Researcher: The target is a LexA family protein from Vagococcus: MNKANSEPTDKMVNVLEVISNFIDDEGYPPSIRDLCDLCFLKSTSAVHQYLDRLESRELIIRIPKVSRGLTITEKGKDILKQKNLASAENTN

The starting minibinder has 68 residues: QPPPGYYSIEDLFKLVKIYYSDFIKKYGVSEDERLKDQMYDIANDYVGNFEMFEEKISELLSSYLKSL

Modelled complex:
Amino acid sequence: MNKANSEPTDKMVNVLEVISNFIDDEGYPPSIRDLCDLCFLKSTSAVHQYLDRLESRELIIRIPKVSRGLTITEKGKDILKQKNLASAENTN
Amino acid sequence: QPPPGYYSIEDLFKLVKIYYSDFIKKYGVSEDERLKDQMYDIANDYVGNFEMFEEKISELLSSYLKSL
């Protein structure tokens, strides 16, 4: 199954979830520095690479040269919805 | 402080590209973007600890071959 081989890793999904939660809480997307802090990444280079990988899977869209120009796609929201369903079943 | 060069996150990203390409070629397996992403995750997790980075890469690739 080639789509299963292209699925994001758990760490990629965690970054996506942090982005989603930040937008929900603050009403605007996180900065690179915000993501470093919230995802416990050691450098902005690591953040940029995670964003590149999320974008290549069409889970986010970035607007070049726009501060906080980061948007989660419908595909990205679907990934988080599937994660939340799995977590709810585990807590029950 | 770790010495400059091979231990930077950029150096580990370069090594992931090399190790992944060599692995695909050596074993004749199909490209697998998820595998490559797992190797990048290991680089991020073990920046500053090259011995563990190499150990975790070896464990991942060995486990992957056994799952084929």
């Amino acid at each position: 199954m080639n789509k299963a081989n292209s699925e994001p890793t758990d760490k990629m999904v965690n970054v996506l979830e942090v982005i989603s939660n930040f937008i929900d809480d603050e009403g605007y997307p996180p900065s690179i520095r915000d993501l470093c802090d919230l995802c416990f990444l050691k450098s902005t280079s690591a953040v940029h690479q995670y964003l590149d990988r999320l974008e290549s899977r069409e889970l986010i869209i970035r607007i070049p040269k726009v501060s906080r120009g980061l948007t989660i796609t419908e595909k990205g929201k679907d990934i988080l919805k599937q994660k939340n369903l799995a977590s709810a079943e585990n807590t029950n | 402080q770790p010495p400059p060069g091979y231990y930077s996150i950029e150096d580990l990203f370069k090594l992931v590209k090399i190790y992944y390409s060599d692995f695909i070629k050596k074993y004749g397996v199909s490209e697998d973007e998820r595998l490559k992403d797992q190797m990048y995750d290991i680089a991020n997790d073990y920046v500053g600890n090259f011995e563990m980075f190499e150990e975790k890469i070896s464990e991942l690739l060995s486990s992957y071959l056994k799952s084929l």

Where do they meet?

Modeller: The binder's second helix lays Asp37, Asp41 and Asp45 against a basic patch formed by target Lys11, Arg53 and Arg57. Its first helix rests Phe13 on target Gln49. The structures and the effects of every mutation are computed, not measured.

Researcher: Is a design with p.Asp32Tyr and p.Glu33Tyr better, worse or tied?

Modeller: Predicted worse. Binder Asp32 has no steady contact and Glu33 only grazes target Arg57, yet with two tyrosines there is no reliable pose. Those sparse contacts don't explain the loss.

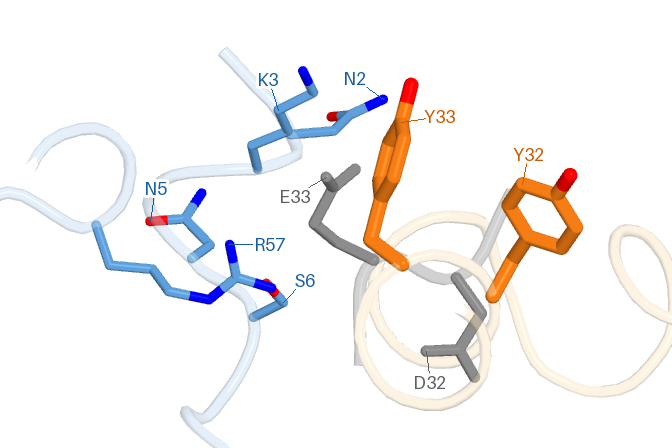
Binder p.Asp32Tyr and p.Glu33Tyr near target Asn5 and Arg57, with old side chains gray, new ones orange and target residues blue. The close-ups each come from a single predicted structure, whose polar contacts are dashed; only those that persist from model to model count as bonds in the text.

Researcher: Could p.Asp37Leu with p.Asp41Gln tighten the hold?

Modeller: No, the predicted hold is looser. Both aspartates form salt bridges with target Arg53, and Asp37 also pairs with target Arg57. The neutral replacements leave the binder's placement uncertain, plausibly because that charge pairing is gone.

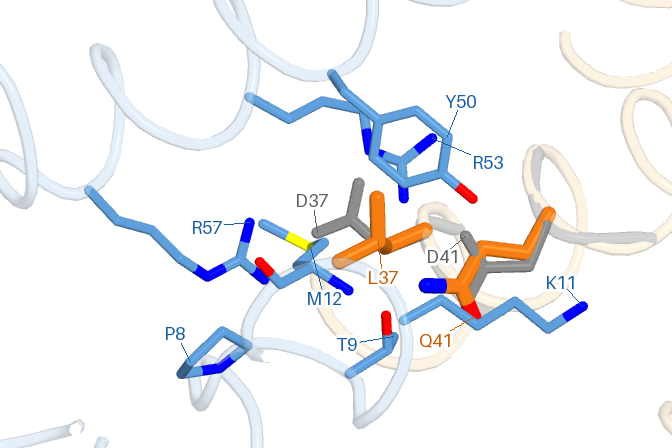
Binder p.Asp37Leu and p.Asp41Gln, overlaid on the baseline pose beside target Arg53 and Arg57.

Researcher: Verdict on p.Ile9Ser with p.Glu10His?

Modeller: Neutral in the prediction, so the start remains the baseline. Binder Ile9 brushes target Ser43 and Ser45, whereas serine hydrogen-bonds to Ser43. Histidine loses the glutamate's faint touch on target Ser45. The new hydrogen bond brings the pair no net advantage.

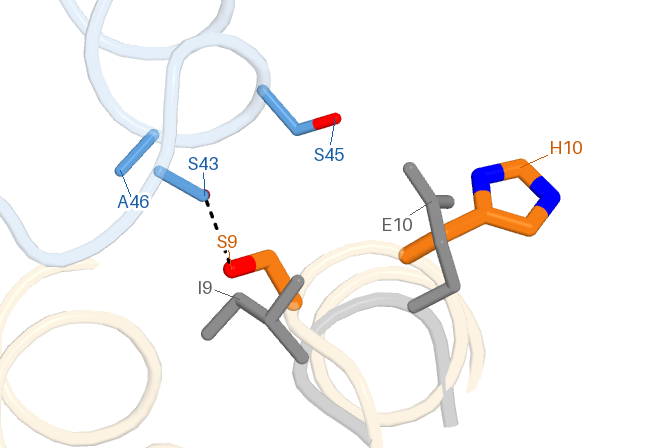
Binder p.Ile9Ser and p.Glu10His with target Ser43, Ser45 and Ala46.

Researcher: How would you label p.Ile9Leu with p.Phe13Val?

Modeller: Strongly beneficial, as computed, and both enter the baseline. Leucine turns a glancing contact into packing against target Ser45 and Ala46, while valine keeps phenylalanine's contact with target Gln49. Binder Asp45 also gains a backbone hydrogen bond to target Lys42. The first helix may fit more snugly, though neither mutation can be credited alone.

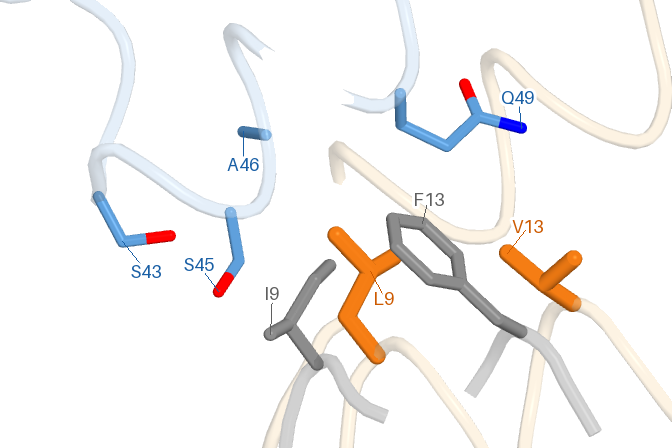
Binder p.Ile9Leu and p.Phe13Val with target Ser45, Ala46 and Gln49.

Researcher: Better, worse or tied for p.Val13Ala with p.Arg34Ile?

Modeller: Predicted far worse, with no dependable pose. Binder Arg34 lies against target Asn5 and hydrogen-bonds to the backbone of target Pro8, a bond isoleucine's side chain cannot make. Alanine offers target Gln49 less surface than valine. Either loss could matter.

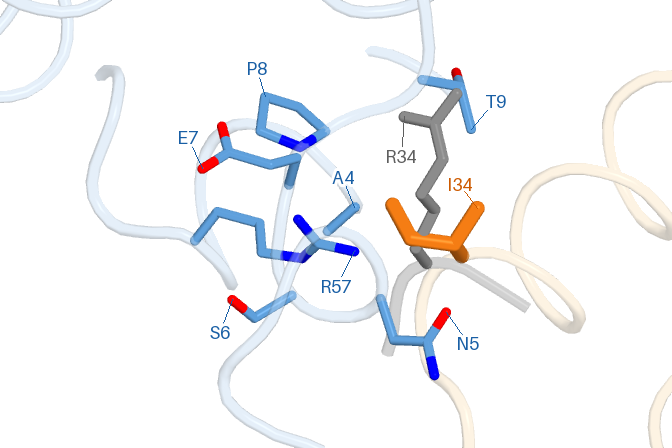
Binder p.Arg34Ile with target Asn5 and Pro8.

Researcher: Could p.Val29Leu with p.Glu33Leu give a firmer grip?

Modeller: Yes, the modelled grip is firmer, and both are kept. Binder position 29 makes no lasting contact either way. At 33, leucine lies against target Arg57 as glutamate does in the preceding baseline. It may suit the arginine's hydrocarbon stem, but the unchanged contacts leave the cause open.

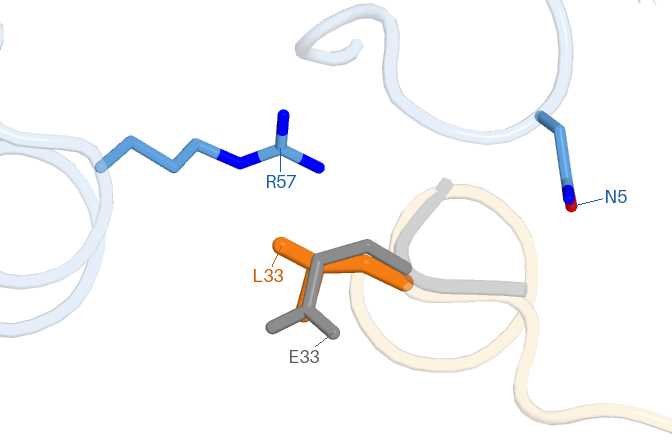
Binder p.Glu33Leu with target Asn5 and Arg57.

Researcher: Your verdict on p.Leu9Val with p.Lys17Asp?

Modeller: Predicted neutral, so neither is kept. Valine retains leucine's contacts with target Ser45 and Ala46 and adds Gln49, while binder Asn44 picks up target Ala46. Binder position 17 stays off the interface. A smaller aliphatic residue seems tolerable at 9 here.

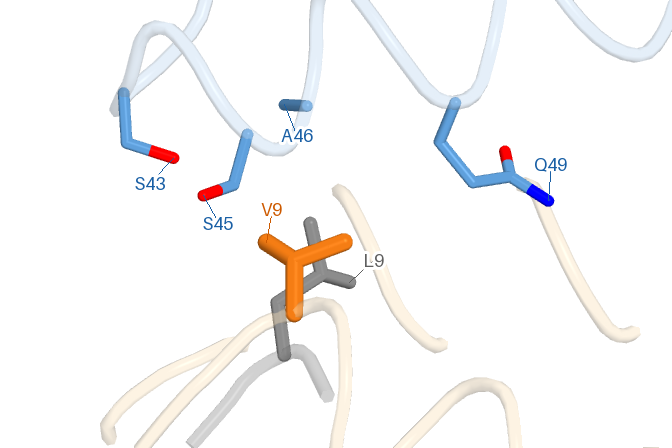
Binder p.Leu9Val with target Ser45, Ala46 and Gln49.

Researcher: Is p.Asp32His with p.Asp41Glu beneficial, detrimental or neutral?

Modeller: Highly detrimental in the prediction, leaving no trustworthy pose. In the baseline, binder Asp32 rests on target Asn5, and Asp41 hydrogen-bonds to target Thr9 and Tyr50 while pairing with Arg53. Glutamate keeps the charge, but its extra length may spoil that geometry. The histidine could also contribute.

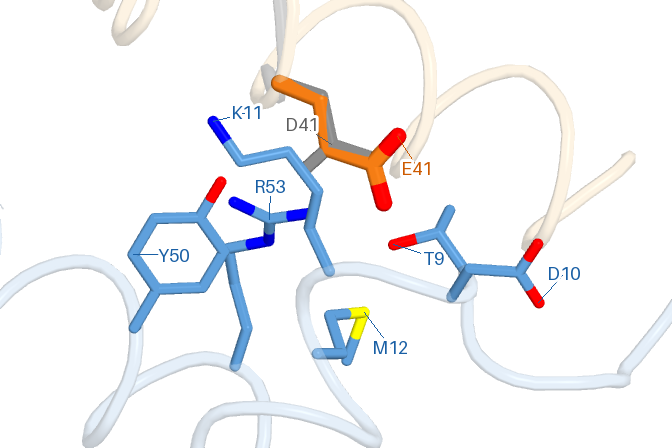
Binder p.Asp41Glu, overlaid on the baseline pose beside target Thr9, Tyr50 and Arg53.

Researcher: How does p.Asp37Leu with p.Tyr40Glu compare with the baseline?

Modeller: Far worse, as modelled, and its placement is unresolved. Leucine cannot reproduce the aspartate's salt bridges to target Arg53 and Arg57, and glutamate removes the ring lying against Arg53. A new acid nearby apparently doesn't compensate.

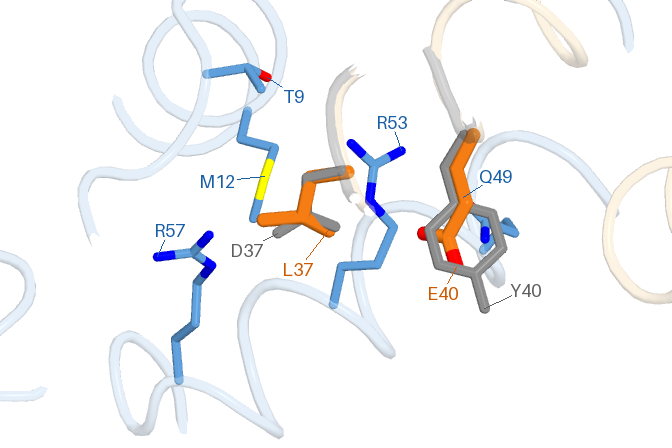
Binder p.Asp37Leu and p.Tyr40Glu, overlaid on the baseline pose beside target Met12, Arg53 and Arg57.

Researcher: Could p.Asp32Glu with p.Asp41Ser strengthen binding?

Modeller: No, binding is expected to be much weaker, with no reliable pose. Serine is uncharged and probably too short to link target Thr9, Tyr50 and Arg53 as aspartate does. Lengthening binder residue 32 beside target Asn5 may cost something too.

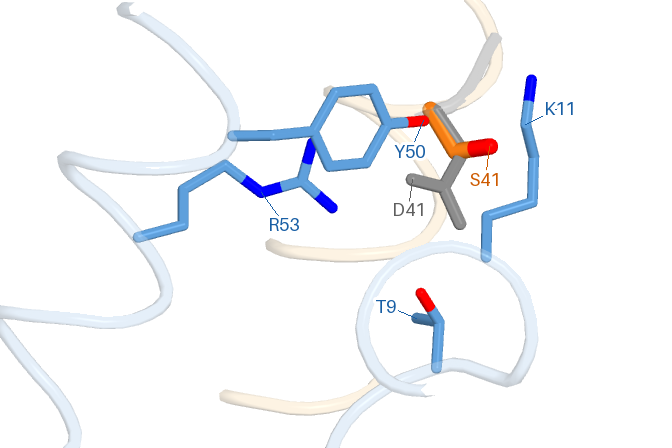
Binder p.Asp41Ser, overlaid on the baseline pose beside target Thr9, Tyr50 and Arg53.

Researcher: Verdict on p.Ser30Thr with p.Asp45Ser?

Modeller: Predicted to be very detrimental. Binder position 45 trades its salt bridge with target Lys11 for a hydrogen bond, while position 30 has no steady partner before or after. The lost charge is the likelier cause, and a new contact between binder Arg34 and target Glu7 doesn't rescue the design.

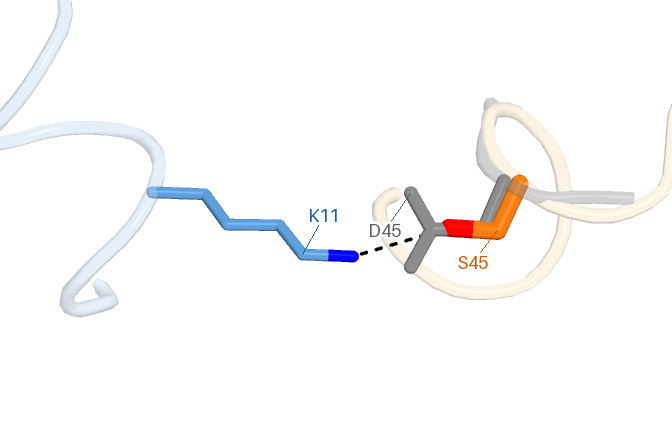
Binder p.Asp45Ser with target Lys11.

Researcher: Which label fits p.Asn44Phe with p.Val47Trp?

Modeller: Strongly detrimental, as computed. Phenylalanine lies against target Gln49 and Tyr50 without asparagine's hydrogen bond to Gln49, and tryptophan engages target Lys42, which valine only skims. However, binder Val13 loses target Gln49 and binder Tyr40 loses target Arg53, suggesting that the added bulk displaces existing packing.

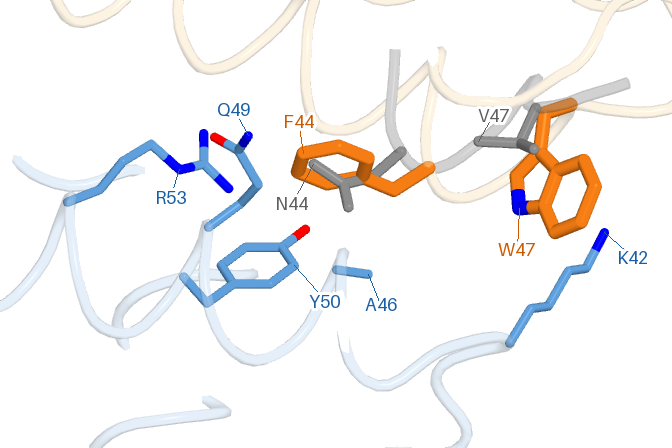
Binder p.Asn44Phe and p.Val47Trp with target Lys42, Gln49 and Tyr50.

Researcher: Better, worse or tied for p.Asn44Val with p.Ser62Glu?

Modeller: Predicted far better, and both join the baseline. Valine gives up the hydrogen bond to target Gln49 but stays against Tyr50. A compact nonpolar group may suit that ring. Binder position 62, in the third helix, has no steady target contact either way, though an indirect contribution remains possible.

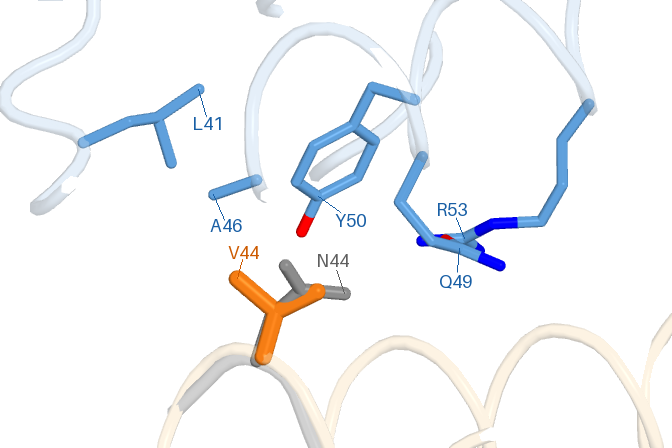
Binder p.Asn44Val with target Gln49 and Tyr50.

Researcher: Could p.Asp41Asn with p.Asp45Glu tighten the hold?

Modeller: No, the modelled hold is far looser and the pose uncertain. Asparagine preserves aspartate's size but lacks the charge that pairs with target Arg53. Glutamate preserves the charge facing target Lys11 but changes its reach. Both charge and length may matter along this helix.

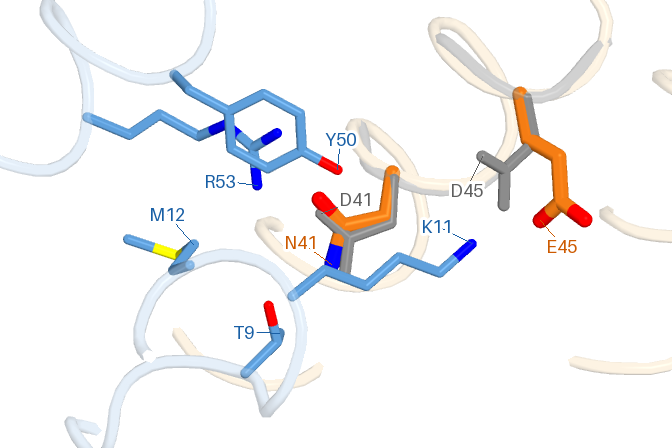
Binder p.Asp41Asn and p.Asp45Glu, overlaid on the baseline pose beside target Lys11 and Arg53.

Researcher: Verdict on p.Leu9Val with p.Arg34Leu?

Modeller: Very detrimental in the prediction. Binder Leu34 keeps the backbone pairing with target Asn5 and touches Thr9, but loses arginine's hydrogen bond to target Pro8. Binder Val9 retains only target Gln49, dropping Ser45 and Ala46. Valine's earlier tie points toward the arginine loss, although that tie involves a different background.

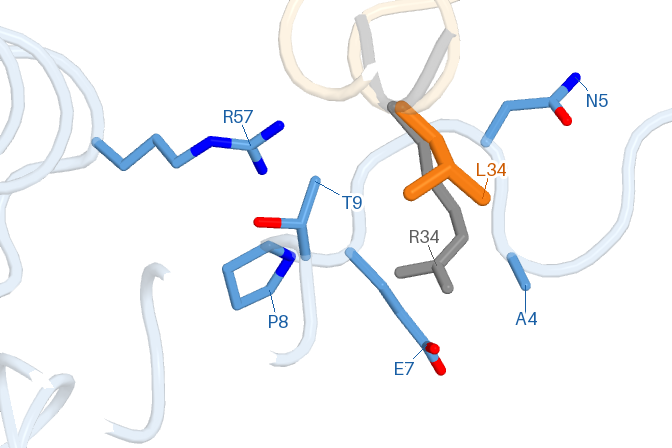
Binder p.Arg34Leu with target Asn5, Pro8 and Thr9.

Researcher: Is p.Leu33Lys with p.Asp45Ser beneficial, detrimental or neutral?

Modeller: Predicted highly detrimental, with no dependable placement. Lysine puts a positive charge where leucine meets target Arg57, possibly causing repulsion, and serine again removes the acid paired with target Lys11.

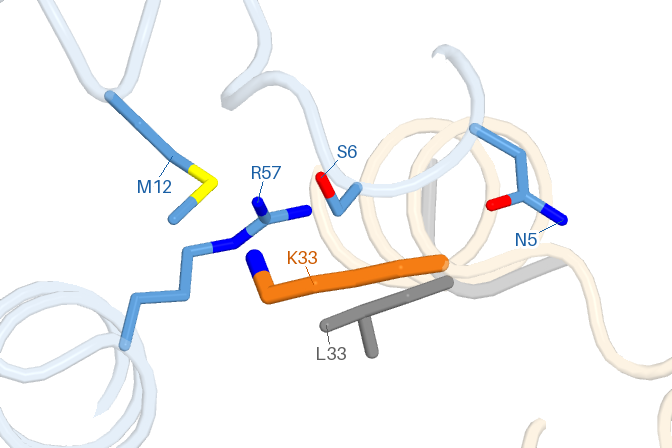
Binder p.Leu33Lys, overlaid on the baseline pose beside target Asn5 and Arg57.

Researcher: Which design comes out best overall?

Modeller: The one carrying p.Ile9Leu, p.Phe13Val, p.Val29Leu, p.Glu33Leu, p.Asn44Val and p.Ser62Glu. It is predicted to be far better than the start, with a confidently modelled interface.

Its sequence is: QPPPGYYSLEDLVKLVKIYYSDFIKKYGLSEDLRLKDQMYDIAVDYVGNFEMFEEKISELLESYLKSL

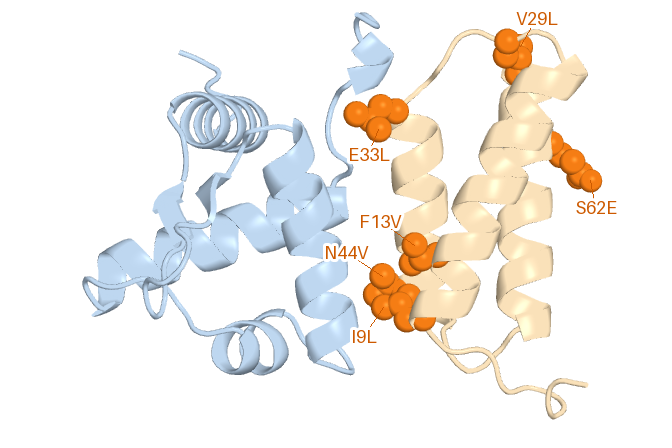
The final complex, with the target pale blue, the binder pale orange and side chains that differ from the start as orange spheres.

Researcher: What does this target want from a binder?

Modeller: The predictions favor short acids along the second helix: Asp37 for target Arg53 and Arg57, Asp41 for target Thr9, Tyr50 and Arg53, and Asp45 for target Lys11. They also favor keeping binder Arg34 to reach the backbone of target Pro8, binder Tyr40 against target Gln49 and Arg53, and binder Asp32 beside target Asn5.

Around those, they prefer modest aliphatic side chains: binder Leu9 and Val13 along the target helix bearing Ser45, Ala46 and Gln49, binder Leu33 on target Arg57, and binder Val44 on target Tyr50. They disfavor neutralizing or lengthening the aspartates, adding positive charge at binder position 33, and placing aromatic pairs at 32 and 33 or at 44 and 47. Because the mutations come in pairs, each single-position preference remains an inference.